# Designing an antibody Fv against an RCK C-terminal domain

The target is an RCK C-terminal domain-containing protein from an Actinomycetes bacterium.

Target sequence: MAVTLLSPTAGGILEDLIDPSKGLEVVERPVRDDEIGTAPTALTEHGNLVLSIKRDGLNHRFDSLDITLLERGDTLVVIRHRPEGTS

Starting Fv, numbered sequentially along each chain: VH: EVQLVESGGGLVQPGGSLRLSCAASGFTISSGYQHWVRQAPGKGLEWVSAIGKSDRSIYYADSVKGRFTISRDNSKNTLYLQMNSLRAEDTAVYYCARNIKSEHVPRHALDVWGQGTLVTVSS VL: DIQMTQSPSSLSASVGDRVTITCQASQDVLLLLNWYQQKPGKAPKLLIYDASKLQTGVPSRFSGSGSGTDFTFTISSLQPEDIATYYCQQAARLPWTFGQGTKVEIK

All structures and binding effects here are model predictions, so experiments might show something different.

## CDR-H1 and its neighbours

Q: Does the VH Gly32Thr variant lose affinity for the target?

A: Yes, it is predicted to lose affinity. Neither glycine nor threonine makes lasting target contact from this CDR-H1 position. Elsewhere, VH Lys101 leaves target Leu65 and Asp66, and VH Arg107 loses a hydrogen bond, while VH Tyr59 and Pro106 gain contacts. The effect is presumably indirect, and the starting design remains the template, the best design so far.

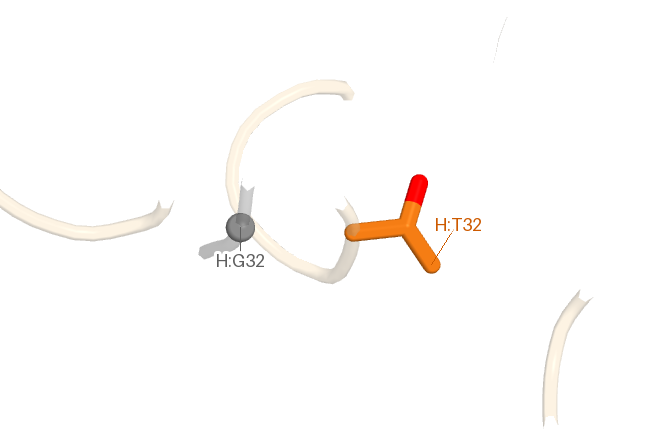
VH Gly32Thr, with no target residue near enough to draw; close-ups show old side chains in gray, new ones in orange and target residues in blue. Each close-up shows one of several predicted models, with close polar atoms joined by dashes; the description keeps to bonds found in a majority of the models.

Q: Does VH Tyr33Thr + Ser57Gly + Tyr59Phe make the binder stickier?

A: No, it is modelled as about equally sticky. VH Tyr33 rests against target Thr68 and Leu69, whereas threonine only grazes Thr68. The hydrogen bonds from VH positions 33 and 57 to target Glu71 both disappear. VH Ser54 supplies a replacement, VH Lys53 forms a salt bridge with target Asp66, and VH Phe59 covers target Gly37 as well as Ile36. Gains may offset losses, and the template stays.

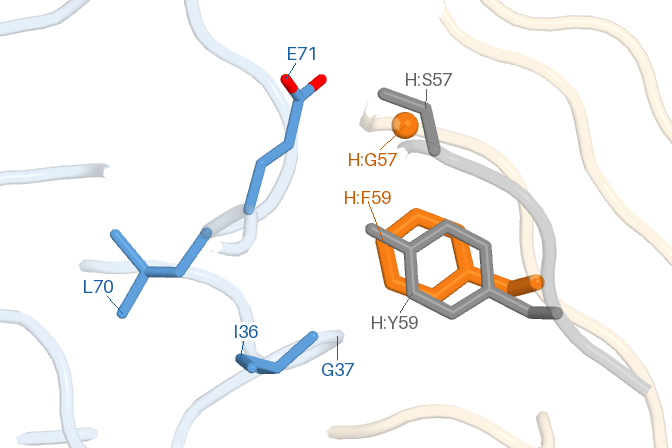
VH Tyr59Phe and Ser57Gly near target Ile36, Gly37, Leu70 and Glu71.

Q: Does VH Gly32Asn + VH Ser57Ala + VL Arg93Lys compromise recognition of the target?

A: No, predicted recognition improves. VH Asn32 just reaches target Thr68, and VH Ala57 lies against target Glu71 where serine made a hydrogen bond. In CDR-L3, VL Arg93 hydrogen-bonds to target Thr38, whereas lysine rests on Thr38 and bonds to the backbone of target Asp34. The salt bridge from VH Lys53 to target Asp66 appears here too. No single mutation can be credited, and all three enter the template.

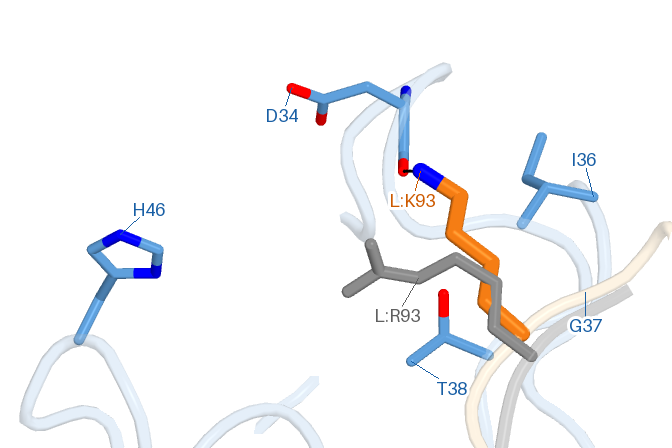
VL Arg93Lys near target Asp34, Gly37 and Thr38.

## Around target Thr68 and Leu69

Q: Is the binder worse than the template after VH His108Asn?

A: No, it is expected to bind better. In CDR-H3, the histidine touches target Ala39 and Thr68 and hydrogen-bonds to the Thr68 backbone. Asparagine keeps that bond, adds another to the Thr68 side chain and settles against target Leu69, which VL Trp96 now also touches. A compact amide can both donate and accept hydrogen bonds, which probably suits this threonine. VH Asn108 joins the template.

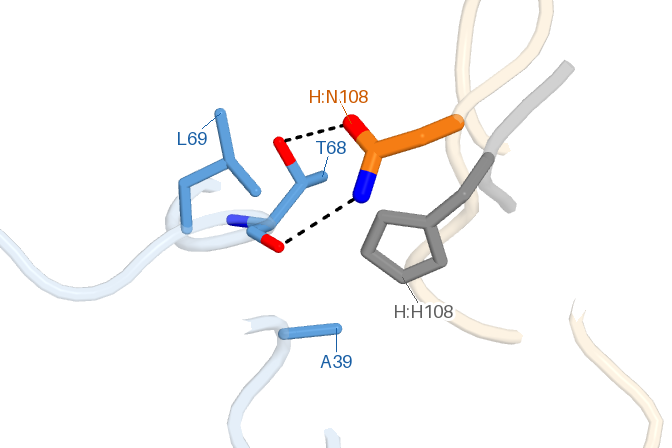
VH His108Asn near target Ala39, Thr68 and Leu69.

Q: Does the VH Tyr33Val + VL Leu32Val + VL Leu94Phe variant lose affinity?

A: Yes, predicted affinity falls sharply, and the model cannot place the binder reliably. In the template, VH Tyr33 contacts target Leu69 and Glu71, VL Leu32 skims target Ala39, Thr41 and Ala42, and VL Leu94 sits on target Gly37 and Leu69. With no trustworthy new contacts to inspect, the cause is unresolved. The template is kept.

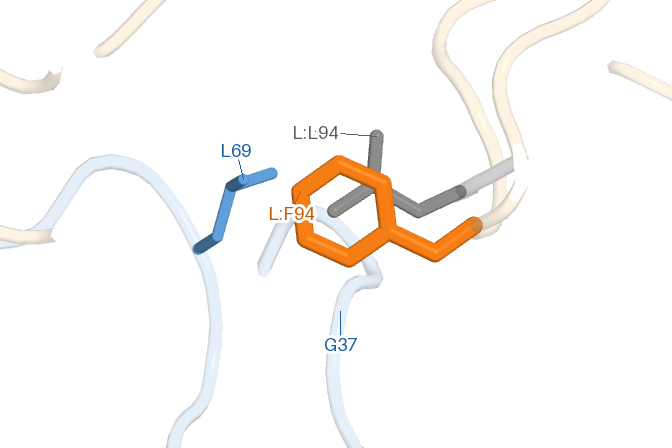
VL Leu94Phe near target Gly37 and Leu69.

Q: Does VH Arg56Asp + Asn108Tyr make the binder stickier?

A: No, it is computed to be far less sticky, so neither mutation is kept. VH Arg56 in CDR-H2 forms a salt bridge with target Asp56. Aspartate removes that attraction and brings a negative charge near target Glu71. VH Tyr108 spreads over target Ala39, Thr68 and Leu69 but lacks the hydrogen bond to the Thr68 side chain. Either change could contribute.

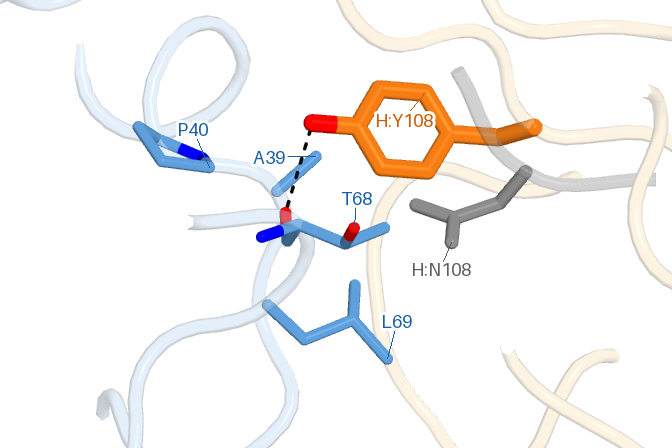
VH Asn108Tyr near target Ala39, Thr68 and Leu69.

Q: Does VH Pro106Tyr compromise recognition?

A: Yes, predicted recognition suffers greatly. This CDR-H3 proline lies against target Thr68, while tyrosine reaches target Pro40, Thr41 and Ile67 instead. Touching more residues need not mean fitting better: proline restricts the backbone and may hold the loop in a useful shape, or the aromatic ring may be too bulky. The template retains proline.

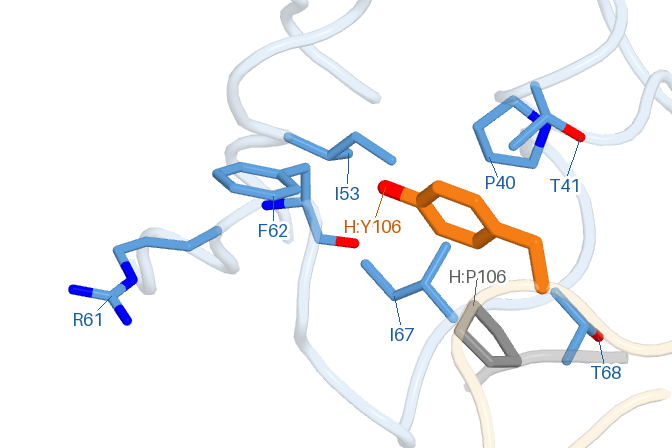
VH Pro106Tyr near target Pro40, Thr41, Ile67 and Thr68.

## CDR-L3 and CDR-H3

Q: Is the binder worse than the template after VH Asn108His + VL Ala92Val + VL Leu94Phe?

A: Yes, it is predicted to bind much worse, with no dependable bound arrangement. The mutations replace the asparagine that bonds to target Thr68 and enlarge two VL residues whose backbones pair with target Ala39 and Gly37. Crowding at such close contacts is plausible but cannot be confirmed here. The template stands.

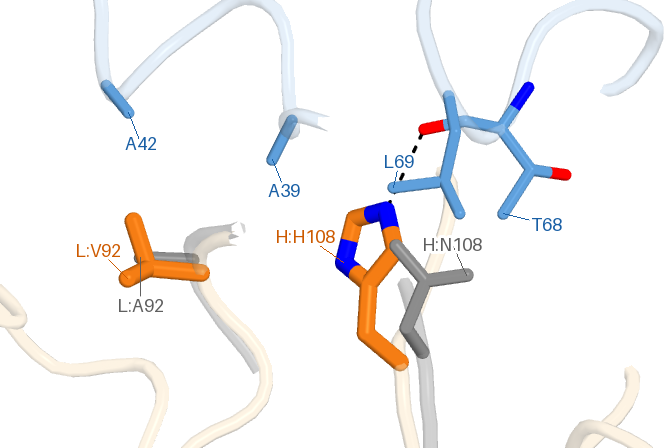
VH Asn108His and VL Ala92Val near target Ala39, Ala42, Thr68 and Leu69.

Q: Does the VL Leu94Phe variant lose affinity?

A: Yes, the modelled loss is large, and leucine stays. Phenylalanine keeps the backbone hydrogen bond to target Gly37 and still touches Gly37 and target Leu69. Only the contact between VL Trp96 and target Leu69 disappears, so the contacts explain little. A rigid ring may fit less well than a branched aliphatic chain. This mutation alone could account for much of the loss in both earlier designs that contain it.

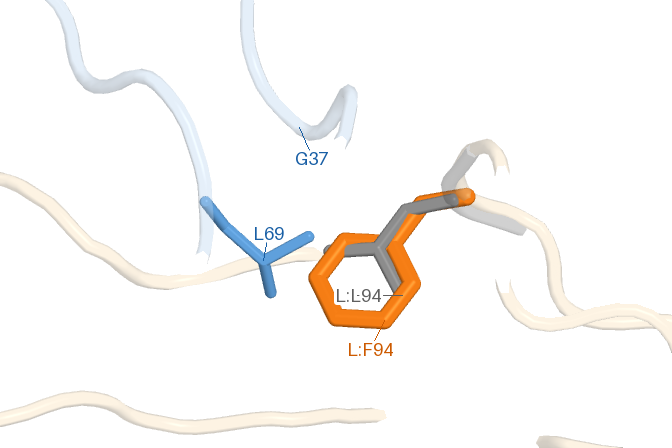
VL Leu94Phe on its own, near target Gly37 and Leu69.

Q: Does VH Asn99His + Val105Trp make the binder stickier?

A: Yes, it is predicted to be stickier, and both CDR-H3 mutations enter the template. VH position 99 stays marginal, with histidine brushing target Leu69 as well as Thr68. VH Val105 only skims target Leu65, whereas tryptophan lies against target Phe62 and Asp63. That broad aromatic surface is the likelier contributor, though it is not tested alone. VL Trp96 again leaves target Leu69, so that contact seems dispensable.

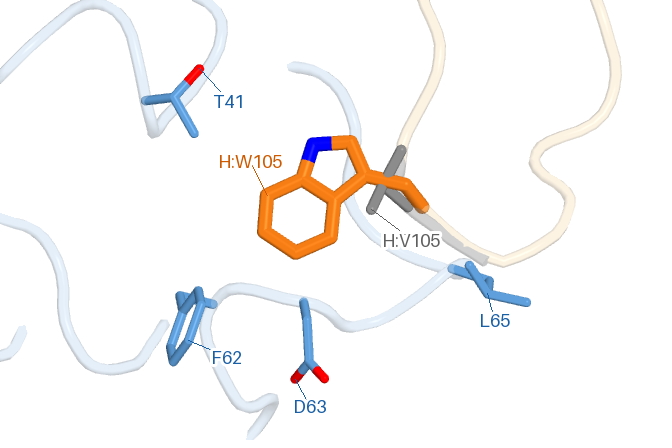
VH Val105Trp near target Phe62, Asp63 and Leu65.

Q: Does VH Asn108His + VL Arg93Lys in reverse, that is Lys93Arg, compromise recognition?

A: Yes, computed recognition is compromised. VL Arg93 reproduces lysine's contacts with target Asp34 and Thr38. VH His108, however, loses both hydrogen bonds to target Thr68 and the contact with target Leu69, although other VH residues move in on Thr68. This points toward position 108, in agreement with the earlier single mutation there. The template is unchanged.

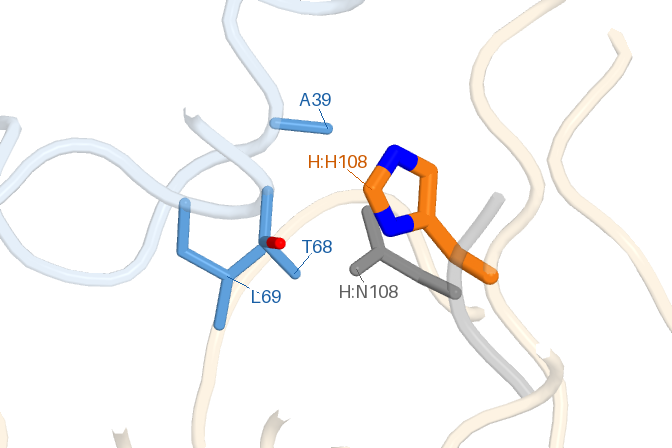
VH Asn108His near target Ala39, Thr68 and Leu69.

## The CDR-H2 edge

Q: Is the binder worse than the template after VH Lys53Arg + Asp55Ser?

A: No, it is expected to bind about the same. In the current template, VH Lys53 only grazes target Asp66, and arginine does likewise with the same positive charge. VH position 55 has no lasting target contact with either side chain. Neither mutation is adopted.

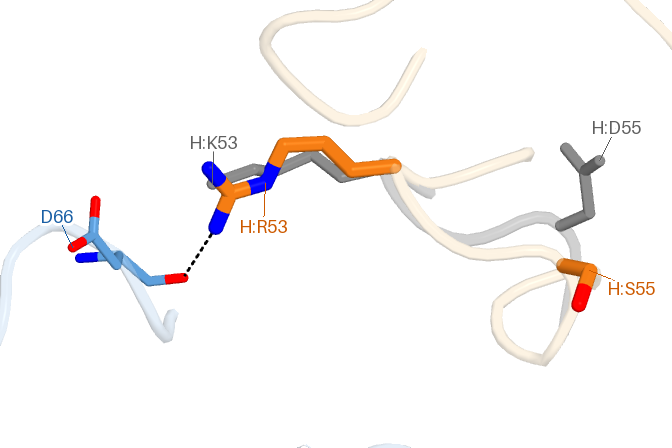
VH Lys53Arg and Asp55Ser, with target Asp66.

Q: Does the VH Asp55Ser variant lose affinity?

A: No, predicted affinity is preserved, and the template stays. Removing this negative charge neither creates nor breaks a contact. Comparison with the preceding design suggests that VH Lys53Arg also has little effect.

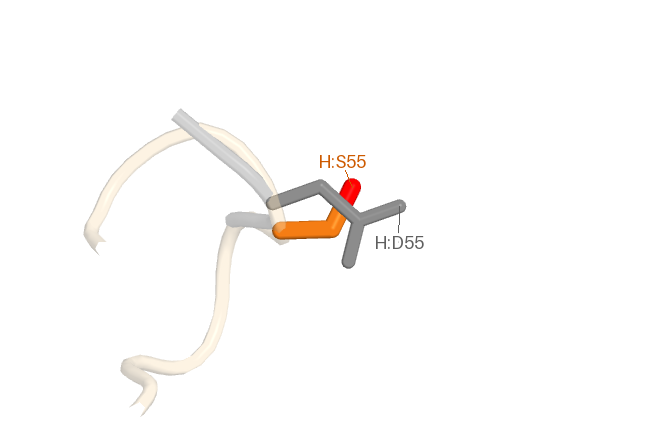
VH Asp55Ser, with no target residue near enough to draw.

## CDR-H3 and the VL loops

Q: Does VH Trp105Arg + Asn108Tyr make the binder stickier?

A: No, it is modelled as less sticky. Arginine gives up tryptophan's contact with target Phe62 and only brushes target Asp63 and Leu65, forming no salt bridge despite the nearby acid. VH Tyr108 again lacks the hydrogen bond to the side chain of target Thr68. Both losses may matter, and neither mutation is kept.

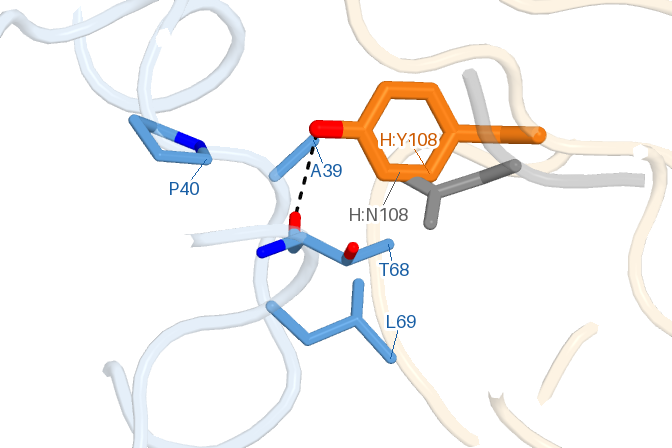
VH Asn108Tyr near target Ala39, Pro40, Thr68 and Leu69.

Q: Does VH Trp105Lys + VL Ala92Tyr compromise recognition?

A: Yes, predicted recognition declines, so the template holds. VL Tyr92 preserves the backbone bond to target Ala39 and adds contact with target Ala42. VH Lys105 abandons target Phe62 and Asp63 and merely skims target Leu65. As with arginine, a flexible charged chain seems a poor substitute for the aromatic surface, though the tyrosine could share responsibility.

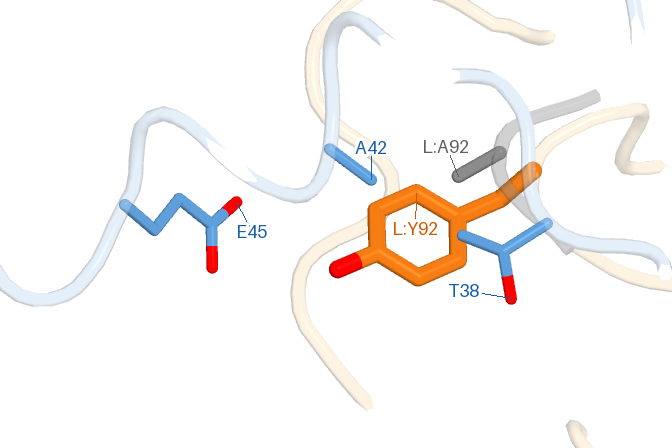
VL Ala92Tyr near target Thr38, Ala42 and Glu45.

Q: Is the binder worse than the template after VH His104Tyr + VH Asn108His + VL Lys93Arg?

A: Yes, it is computed to bind far worse, and the template stays. VH His108 again loses the hydrogen bonds to target Thr68, and this time VL Arg93 also misses the backbone of target Asp34. The drop exceeds that of those two mutations without VH His104Tyr, suggesting an added cost from the tyrosine. Its own contacts do not explain this, since both histidine and tyrosine only graze target Leu65.

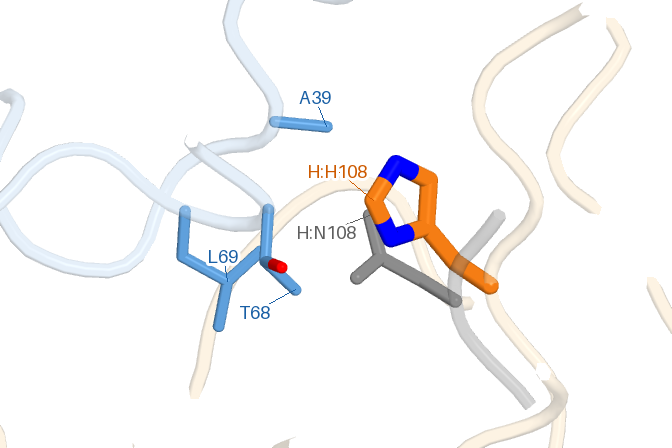
VH Asn108His beside target Ala39, Thr68 and Leu69.

Q: Does the VH Ala57Ser + VL Leu32Ile variant lose affinity?

A: No, predicted affinity is about the same. VH Ser57 trades alanine's packing against target Glu71 for a hydrogen bond. In CDR-L1, VL Leu32 rests on target Ala42, while isoleucine only brushes Ala39, Thr41 and Ala42. These conservative changes may each matter little or may cancel, and neither is adopted.

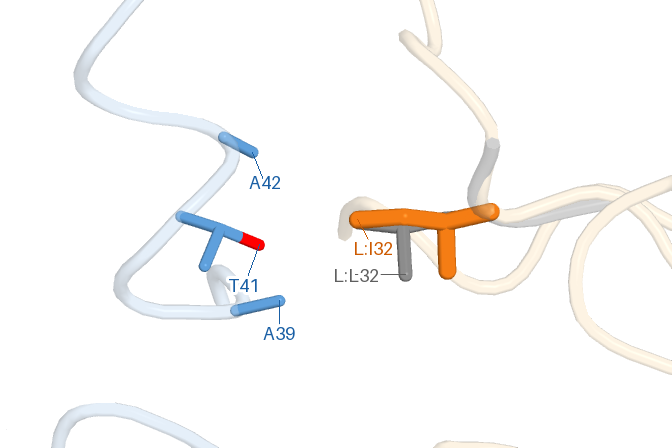
VL Leu32Ile near target Ala39, Thr41 and Ala42.

## The whole interface

The best design overall carries VH Gly32Asn + Ser57Ala + Asn99His + Val105Trp + His108Asn and VL Arg93Lys. It is predicted to bind far better than the starting design, with moderate confidence in the modelled interface.

Final Fv: VH: EVQLVESGGGLVQPGGSLRLSCAASGFTISSNYQHWVRQAPGKGLEWVSAIGKSDRAIYYADSVKGRFTISRDNSKNTLYLQMNSLRAEDTAVYYCARHIKSEHWPRNALDVWGQGTLVTVSS VL: DIQMTQSPSSLSASVGDRVTITCQASQDVLLLLNWYQQKPGKAPKLLIYDASKLQTGVPSRFSGSGSGTDFTFTISSLQPEDIATYYCQQAAKLPWTFGQGTKVEIK

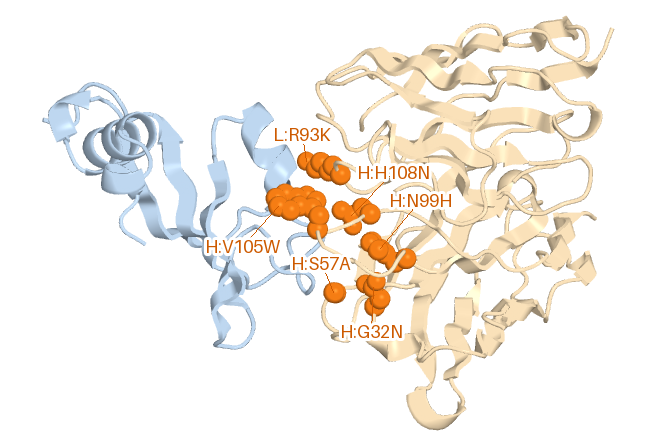
The final complex, with the target in pale blue, the binder in pale orange and side chains that differ from the start as orange spheres.

The predictions favor a close fit around the target loop containing Thr68 and Leu69. Single mutations give the clearest guidance: a compact hydrogen-bonding asparagine at VH 108, proline at VH 106 and an aliphatic leucine at VL 94. Combined mutations also support a broad aromatic side chain at VH 105, against target Phe62 and Asp63, and a positive one at VH 56, opposite target Asp56.

Around this core, VL Ala92 and Leu94 pair their backbones with target Ala39 and Gly37, and VL Lys93 reaches target Asp34. VL Leu30 and Leu32 cover the target helix at Thr41 and Ala42. VH Tyr33 and Tyr59 combine packing with hydrogen bonds along target Leu69 to Glu71, though neither appears essential. VH 53, 55 and 57 seem tolerant of the changes tried.

The predictions argue against phenylalanine at VL 94, tyrosine at VH 106, histidine at VH 108 and threonine at VH 32. Less directly, they discourage tyrosine at VH 104 or 108, an acid at VH 56, and lysine or arginine at VH 105.